# Antibody replacements against a Halobacteroidaceae hydrogenase maturation protease

An aspartate stands out at this site on the hydrogenase maturation protease from Halobacteroidaceae: it places a negative charge within a largely hydrophobic strand. The binder is an antibody Fv that lies across this strand and its neighbours. All structures and binding outcomes here are computed predictions, and none comes from an assay.

Target sequence: MSYRLAVIGLGDIRKQDKGVAIYLIEKLKVMFSEKLDISFINGGADGEDLFETLQSIQAEKVVILDTMRELIQPGELDYLIIKPTESKSLKELLMVTIGIFSDSWGKKLSTALSDKFYDILNKISNIIKDLLN

Starting Fv: VH: QITLKESGPTLVKPTQTLTLTCTFSGFLPGIPVLNGSWIRQPPGKALEWLASILNDDKKYNNPSLKSRLTVTKDTSKNQVVLTMTNMDPVDTATYYCARLFLFRVFRGLLYIWGQGTLVTVSS VL: DIQMTQSPSSLSTSVGDRVTITCRASQDSSKYLAWYQQKPGKAPKLLIYAASSLFSGVASRFSGSGSGTDFTFTISSLQPEDVATYFCQQGYSDSLTFGQGTKLEIK

Computed backbone of the complex, before any changes:
């Protein structure tokens, strides 16, 4: 089975803002529930073999959502687009890094990131819509 | 797609201050993360990293040149600016700006470069 | 500050040969190492990120390996268009540092 798009969220919902990508894919799965050609994947906290795992995913395009506590303003996103290679690489890969406030133990987003959650969700939702066109 | 272009003088005299500007364009709508690095390369020689400025305004300078370097950014103009004081003929080089991407296992990745600008330091 | 020692400094070999270039970091750099190709008069181009991952549009004959302090870049079968200078670059520390480069030529 082949998808047009796979969206992978990396994170740990036990570590406050490190869970934001997991919460995002849960919301996105509901928002795009009528789109059977999109897969939403909880990639877990351990992304050690991420690029090997990407080889097993049968999708034309892949989005990876991950987090970083430093070097990117909390609540902001940075991205990298990697186009398919000439051989056996993924078709198109979009890596998104989400700036976060806190990765302390806790099962909720920090108040500061929670206040930005729907803005982040809207940005990612728009990226998804653009990738499906 | 994101592109970078260096601008500034191509000839400076010894002791003068060099100011170079890197202009970014082509951001995805609503995601204008501005960061940048400056790298130089004397003719026929190795690449030398000079300075970086990150999206959260953290700044890093090459320790061997730290007293001579200032890096700043102007998010309203999508620009990163390098200032280098007390120029000398040994500073003659092509100066590049480059964009950083930070993600998990690749930090400090210079994945997009400008075309470079040759700066000659002579009397 | 992490110093990168790249070897060899130059290499001349034949089309179709396997090319190997190494970088040694003075301190543990994990997998935060990139390889760049630079042709005369051009800006460097990223070939490999995270020690072993191919960047956009990079041919499969290029590969990288290593972690920690010892890294290897390989061209499995040299092509004429691969004539260039190759640089490694660590991005582990706050100071980015490059190897001194390997100039690759064809005999």
């Amino acid at each position: 089975m082949s998808y047009r798009l796979a969206v992978i969220g990396l994170g740990d919902i036990r570590k406050q803002d490190k869970g934001v990508a997991i919460y995002l894919i849960e919301k996105l799965k509901v928002m795009f529930s009528e789109k059977l050609d999109i897969s939403f994947i909880n990639g877990g906290a351990d992304g050690e073999d991420l690029f090997e795992t990407l080889q097993s995913i049968q999708a034309e395009k892949v989005v990876i959502l991950d987090t970083m506590r430093e070097l990117i303003q909390p609540g902001e996103l940075d991205y990298l687009i990697i186009k398919p290679t000439e051989s056996k690489s993924l078709k198109e890969l979009l890596m998104v890094t989400i700036g976060i406030f806190s990765d302390s133990w806790g099962k909720k987003l920090s108040t500061a990131l929670s206040d930005k959650f729907y803005d982040i969700l809207n940005k990612i939702s728009n990226i998804i819509k653009d990738l499906l066109n | 797609q994101i592109t970078l272009k260096e601008s500034g003088p191509t000839l400076v005299k010894p002791t003068q201050t060099l100011t170079l500007t890197c202009t970014f364009s082509g951001f995805l709508p609503g995601i204008p993360v501005l960061n940048g690095s400056w790298i130089r390369q004397p003719p026929g020689k190795a690449l030398e990293w000079l300075a970086s400025i990150l999206n959260d305004d953290k700044k890093y300078n090459n320790p061997s040149l730290k007293s001579r370097l200032t890096v700043t950014k102007d998010t309203s103009k999508n620009q990163v600016v390098l200032t280098m004081t007390n120029m000398d003929p040994v500073d003659t080089a092509t100066y590049y700006c480059a964009r950083l991407f930070l993600f998990r296992v690749f930090r400090g990745l210079l994945y997009i470069w400008g075309q470079g600008t040759l700066v000659t330091v002579s009397s | 500050d992490i110093q990168m020692t790249q070897s060899p400094s130059s290499l001349s070999t034949s089309v179709g040969d396997r090319v190997t270039i190494t970088c040694r970091a003075s301190q543990d750099s994990s997998k935060y190492l990139a390889w760049y190709q630079q042709k005369p008069g051009k800006a460097p181009k990223l070939l490999i990120y995270a020690a072993s991952s191919l960047f956009s549009g990079v041919a499969s004959r290029f590969s990288g390996s290593g972690s920690g302090t010892d890294f290897t870049f390989t061209i499995s079968s040299l092509q004429p268009e691969d004539v260039a200078t190759y640089f490694c670059q660590q991005g582990y520390s706050d100071s980015l540092t490059f190897g001194q480069g390997t100039k690759l030529e064809i005999k």

Numbering is sequential along each chain and follows no antibody scheme. Binder residues carry VH or VL, and residues without a chain label belong to the target. At the start, that aspartate, Asp78, forms a salt bridge with VH Arg99, while nearby Tyr79, Leu80 and Ile82 meet hydrophobic binder side chains. Each candidate is compared with its parent, the best design so far.

## VH L28T

The VH L28T candidate is predicted to bind the target less well than the parent. VH Leu28, in CDR-H1, rests against Tyr79, whereas the threonine cannot be placed reliably. A shorter, more polar side chain may cover the aromatic ring poorly.

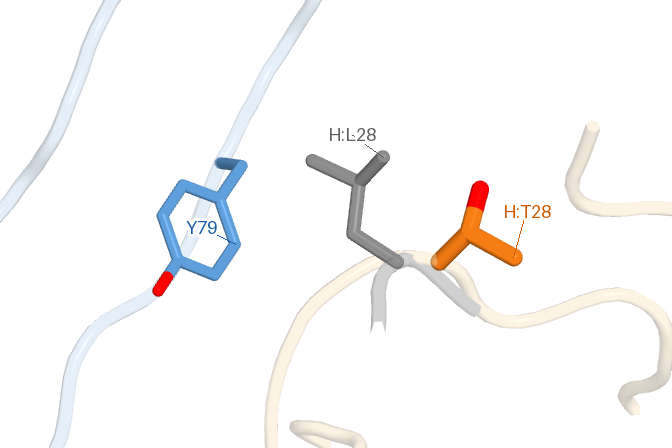
VH L28T beside target Tyr79, with the old side chain in gray, the new one in orange and target residues in blue. Throughout, dashed lines are the polar contacts of just the one model drawn; the text follows the consensus of the predictions, so the two can differ.

## VH F106I/Y111T

VH F106I/Y111T likely favors complex formation. In CDR-H3, VH Phe106 touches Leu80 and Met95; the isoleucine keeps Met95 and reaches Phe51, which VL Tyr49 releases. VH Thr111 meets Leu80 as the tyrosine does. Nearby, VH Arg99 and VH Arg104 gain hydrogen bonds to the target backbone. Smaller side chains may let the loop settle more closely, though neither replacement can be credited alone. This candidate becomes the parent.

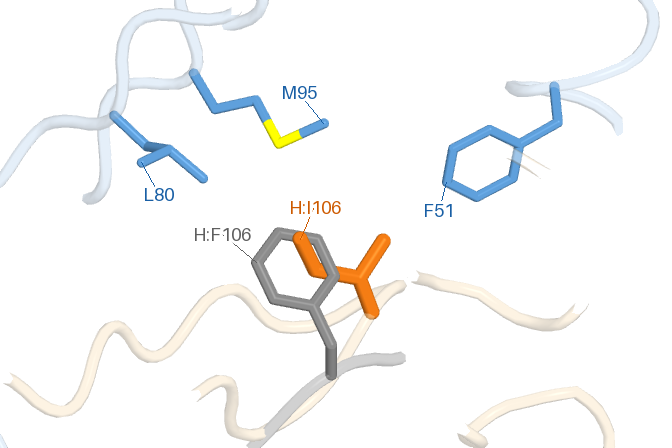
VH F106I with target Phe51, Leu80 and Met95.

## VH R99Y/F101A

For VH R99Y/F101A, the computed verdict is strongly detrimental. In the parent's CDR-H3, VH Arg99 pairs with Asp78 and bonds to the Tyr79 backbone, while VH Phe101 spans Asp78, Tyr79, Leu80 and Met95. The candidate has no dependable bound arrangement. Losing either the charge or the broad ring surface could be responsible.

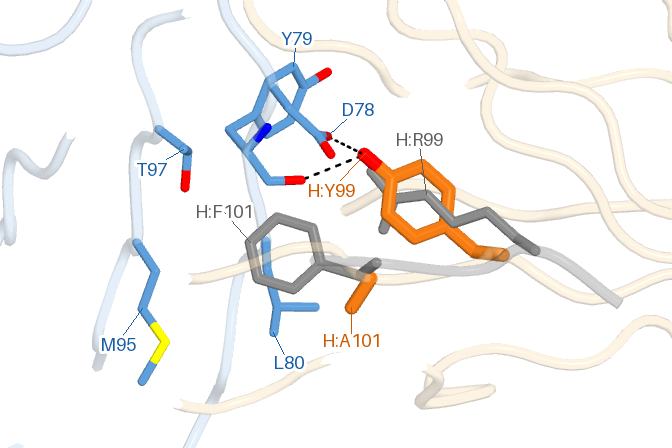
VH R99Y/F101A with target Asp78, Tyr79, Leu80, Met95 and Thr97.

## VL F55I

As far as predicted binding goes, VL F55I is highly detrimental. VL Phe55, in CDR-L2, lies against Leu80 and Ile82, and isoleucine retains only Ile82. Both side chains are hydrophobic, so the difference probably lies in shape.

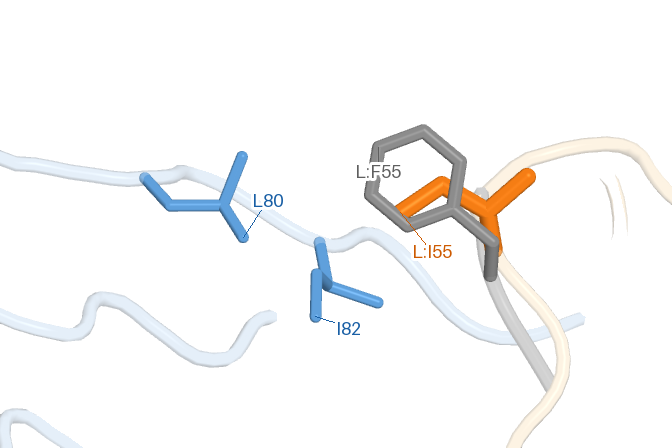
VL F55I with target Leu80 and Ile82.

## VH V33N

VH V33N seems to diminish modelled affinity. Valine and asparagine both touch Asp78 from CDR-H1, but in CDR-H2, VH Asn55 loses its bond to the Gln73 backbone and VH Lys58 leaves Leu71. Valine's compact, branched shape may help seat the adjacent loop.

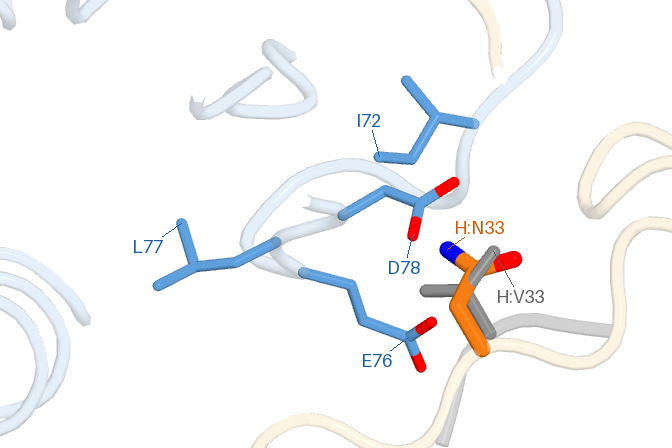
VH V33N with target Ile72, Glu76, Leu77 and Asp78.

## VH R104D

The binder carrying VH R104D is predicted to underperform the parent. VH Arg104 forms a salt bridge with Asp66 and hydrogen bonds to the backbone of Ala45 and Asp46. Aspartate pairs with Lys18 instead, but sits close to the like charge of Asp66. Repulsion and the lost bonds plausibly outweigh the new pairing.

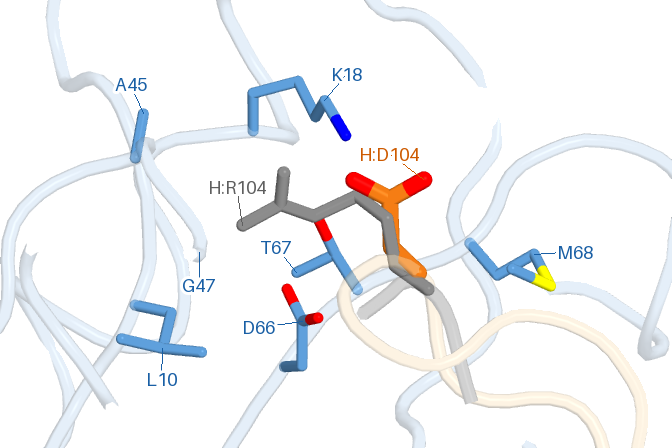
VH R104D with target residues including Lys18, Ala45 and Asp66.

## VH D56N

The VH D56N candidate is a better predicted binder than the parent. In CDR-H2, VH Asp56 bonds to the Leu71 backbone and touches Leu71 and Ile72. Asparagine bonds to the Glu70 backbone and leans on Gln73, while VH Asn55 gives up contacts with Ile72 and Gln73. A neutral amide may suit a loop flanked by acidic Glu70 and Glu76. The replacement is carried forward.

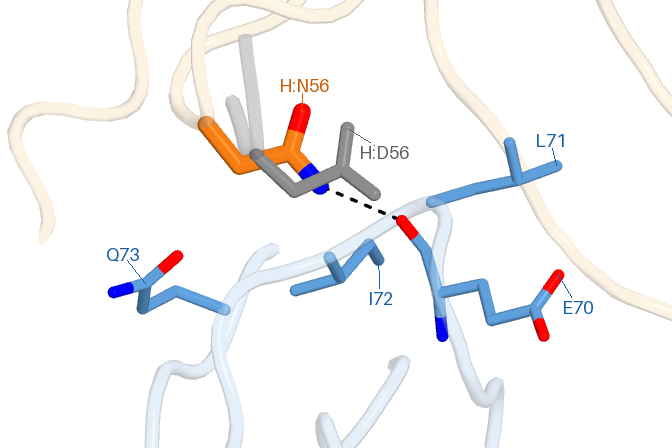
VH D56N with target Glu70, Leu71, Ile72 and Gln73.

## VH V33H/R104V

VH V33H/R104V is expected to disfavor complex formation strongly. VH His33 keeps valine's contact with Asp78, loses Glu76 and bonds to the Leu77 backbone. VH Val104 still touches Asp66 but lacks arginine's salt bridge and its bonds to Ala45 and Asp46. That loss is a likely contributor, although the bulkier histidine may share the blame.

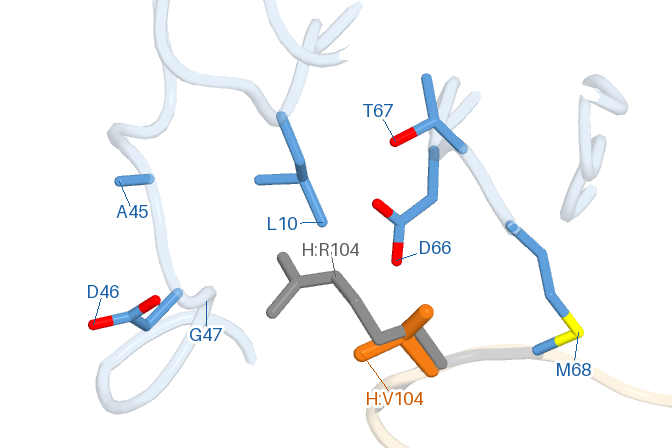
VH R104V with target residues including Ala45, Asp46 and Asp66.

## VH V105W

The computed verdict on VH V105W is detrimental. VH Val105, in CDR-H3, touches Gly47, and tryptophan extends to Leu10 and Leu50 as well. However, VH Phe103 loses Thr97, and both VH Ile106 and VL Ala50 lose Phe51. The large indole appears to gain its contacts at its neighbours' expense.

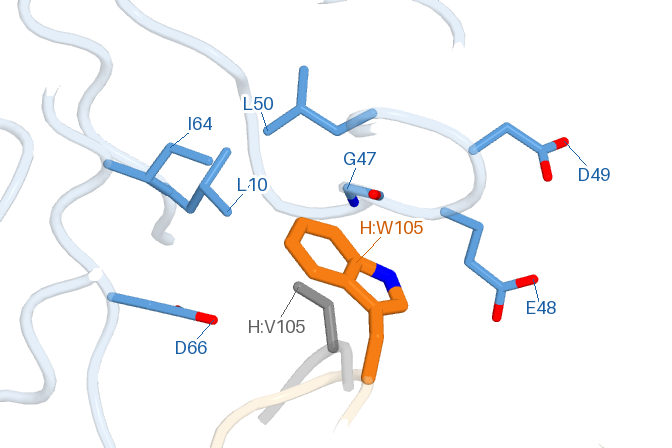
VH V105W with target residues including Leu10, Gly47 and Leu50.

## VH R99F/I106V

For modelled binding, VH R99F/I106V is severely detrimental. Phenylalanine cannot reproduce the polar bonds of VH Arg99 to Asp78 and Tyr79, and valine shortens the side chain that meets Phe51 and Met95. No reliable complex emerges. Both candidates lacking VH Arg99 behave this way, which points to the arginine without isolating it.

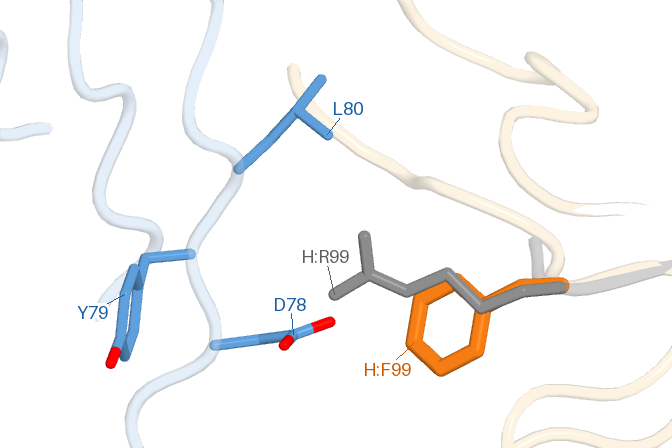
VH R99F with target Asp78, Tyr79 and Leu80, the candidate laid onto the earlier design's pose.

## VH F103G

VH F103G seems to enhance predicted affinity. VH Phe103 lies across Ile64, Asp66, Met95, Val96 and Thr97, whereas glycine only grazes Asp66, Met68 and Thr97. Next door, VH Arg104 gains a salt bridge with Asp46, a bond to the Leu10 backbone and a bond from its own backbone to Asp66. Glycine may give the loop the room or flexibility to make these bonds, offsetting the ring's contacts and some lost packing at Met68 and Phe51. This candidate becomes the parent.

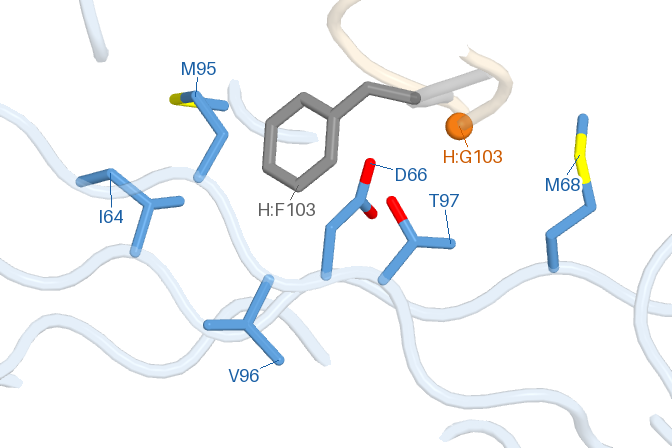
VH F103G with target Ile64, Asp66, Met68, Met95, Val96 and Thr97.

## VH I106L/VL Y49A

The binder carrying VH I106L/VL Y49A falls far below the parent in predicted binding. VH Leu106 preserves isoleucine's contact with Met95. The framework residue VL Tyr49 covers Phe51 and Ile82, but alanine makes no lasting contact, and VL Ala50 also loses Phe51. The missing ring is the likelier cause, though neither replacement is tested alone.

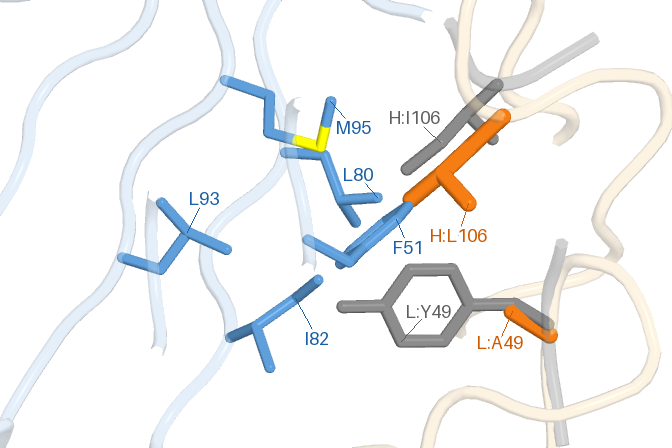
VH I106L/VL Y49A with target Phe51, Leu80, Ile82, Leu93 and Met95.

## VH V33T

The VH V33T candidate is predicted to bind about as well as the parent, which stays in place. Threonine keeps the Asp78 contact and adds a bond to the Leu77 backbone, with no evident benefit. Unlike asparagine, it shares valine's beta-branched shape, which may explain why it is tolerated.

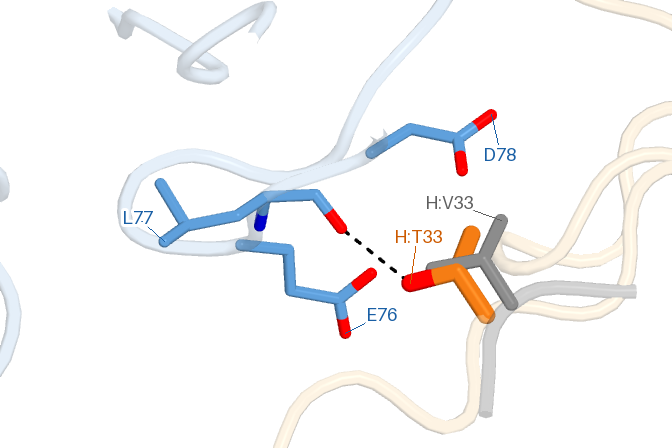
VH V33T with target Glu76, Leu77 and Asp78.

## VH Y60F

VH Y60F likely leaves complex formation essentially unaffected. VH Tyr60, in CDR-H2, just brushes Leu71, and phenylalanine meets it more fully. The hydroxyl appears to matter little here, and the parent keeps its tyrosine.

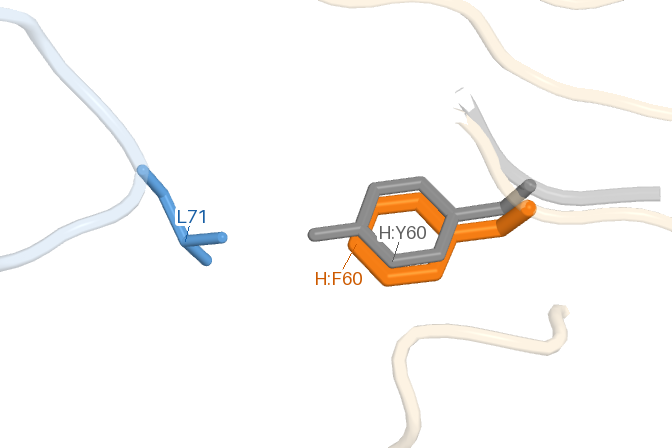
VH Y60F with target Leu71.

## VH V105N/R107V

For VH V105N/R107V, the predicted verdict is strongly detrimental. In this parent, VH Val105 nestles against Leu50, Phe51 and Met95, and its backbone bonds to Asp66; asparagine holds no stable contact. VH Arg107 rests on Met68, whereas valine only skims Met68 and Leu71. VH Arg104 also loses its bonds to Leu10, Ala45 and Asp46, suggesting that the pair unsettles this stretch of CDR-H3.

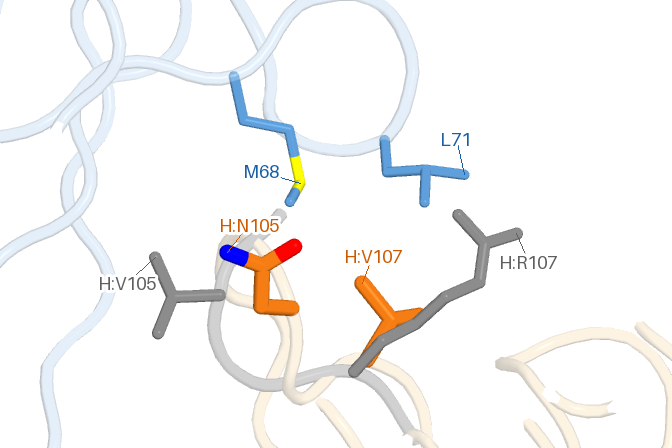
VH V105N/R107V with target Met68 and Leu71, the old binder laid onto the new pose.

## VH V105F

As far as computed binding goes, VH V105F is detrimental. Phenylalanine keeps Leu50 and reaches Leu10 and Gly47, but gives up valine's contacts with Phe51, Met95 and Asp66. The backbone bond from VH Leu102 to Thr97 also disappears. As with tryptophan, a large ring probably displaces the loop.

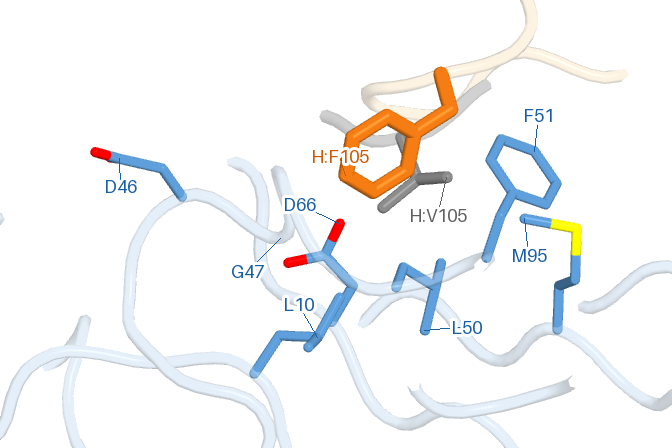
VH V105F with target residues including Leu10, Gly47, Leu50, Phe51, Asp66 and Met95.

## VL F55Y

VL F55Y seems to leave predicted affinity intact, and the parent is retained. Tyrosine keeps Ile82 and loses Leu80, just as isoleucine does, so these contacts do not explain their very different outcomes. The flat aromatic ring may be what matters.

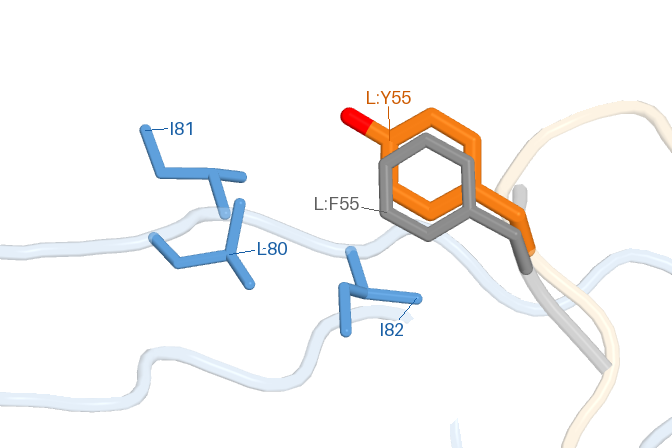
VL F55Y with target Leu80, Ile81 and Ile82.

## The design with VH D56N/F103G/F106I/Y111T

The best design overall carries VH D56N/F103G/F106I/Y111T. It is predicted to bind far better than the starting Fv, and its interface is modelled with confidence.

Final Fv: VH: QITLKESGPTLVKPTQTLTLTCTFSGFLPGIPVLNGSWIRQPPGKALEWLASILNNDKKYNNPSLKSRLTVTKDTSKNQVVLTMTNMDPVDTATYYCARLFLGRVIRGLLTIWGQGTLVTVSS VL: DIQMTQSPSSLSTSVGDRVTITCRASQDSSKYLAWYQQKPGKAPKLLIYAASSLFSGVASRFSGSGSGTDFTFTISSLQPEDVATYFCQQGYSDSLTFGQGTKLEIK

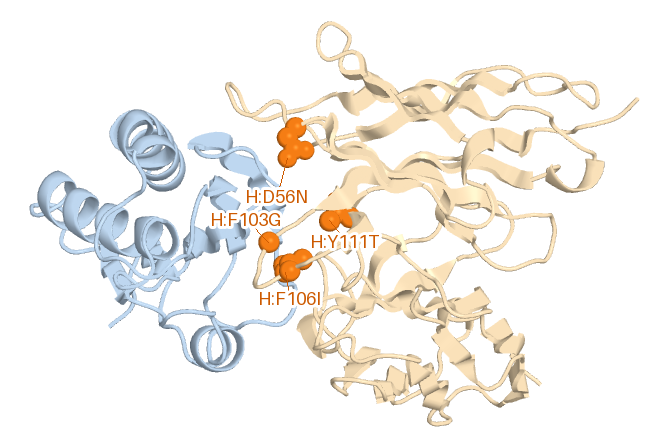
The whole final complex, with the target in pale blue, the binder in pale orange and side chains that differ from the start as orange spheres.

## What the target wants from a binder

The predictions favor positive charge facing the target's aspartates: VH Arg104 at Asp46 and Asp66 and, judging only from paired replacements, VH Arg99 at Asp78. Near Glu70, they prefer neutral VH Asn56 to aspartate.

Along the hydrophobic strand, they favor VH Leu28 on Tyr79 and an aromatic ring at VL position 55 on Ile82. VH Phe101 and VL Tyr49 probably carry much of the packing too, though neither is isolated. VH position 33 suits a small beta-branched residue, and VH position 60 accepts tyrosine or phenylalanine.

Elsewhere in CDR-H3, modest size fares best: VH Gly103, VH Val105, and VH Ile106 together with VH Thr111. The predictions argue against an acid beside Asp66, large rings at VH positions 103 and 105, and removal of the arginines that pair with the target's aspartates.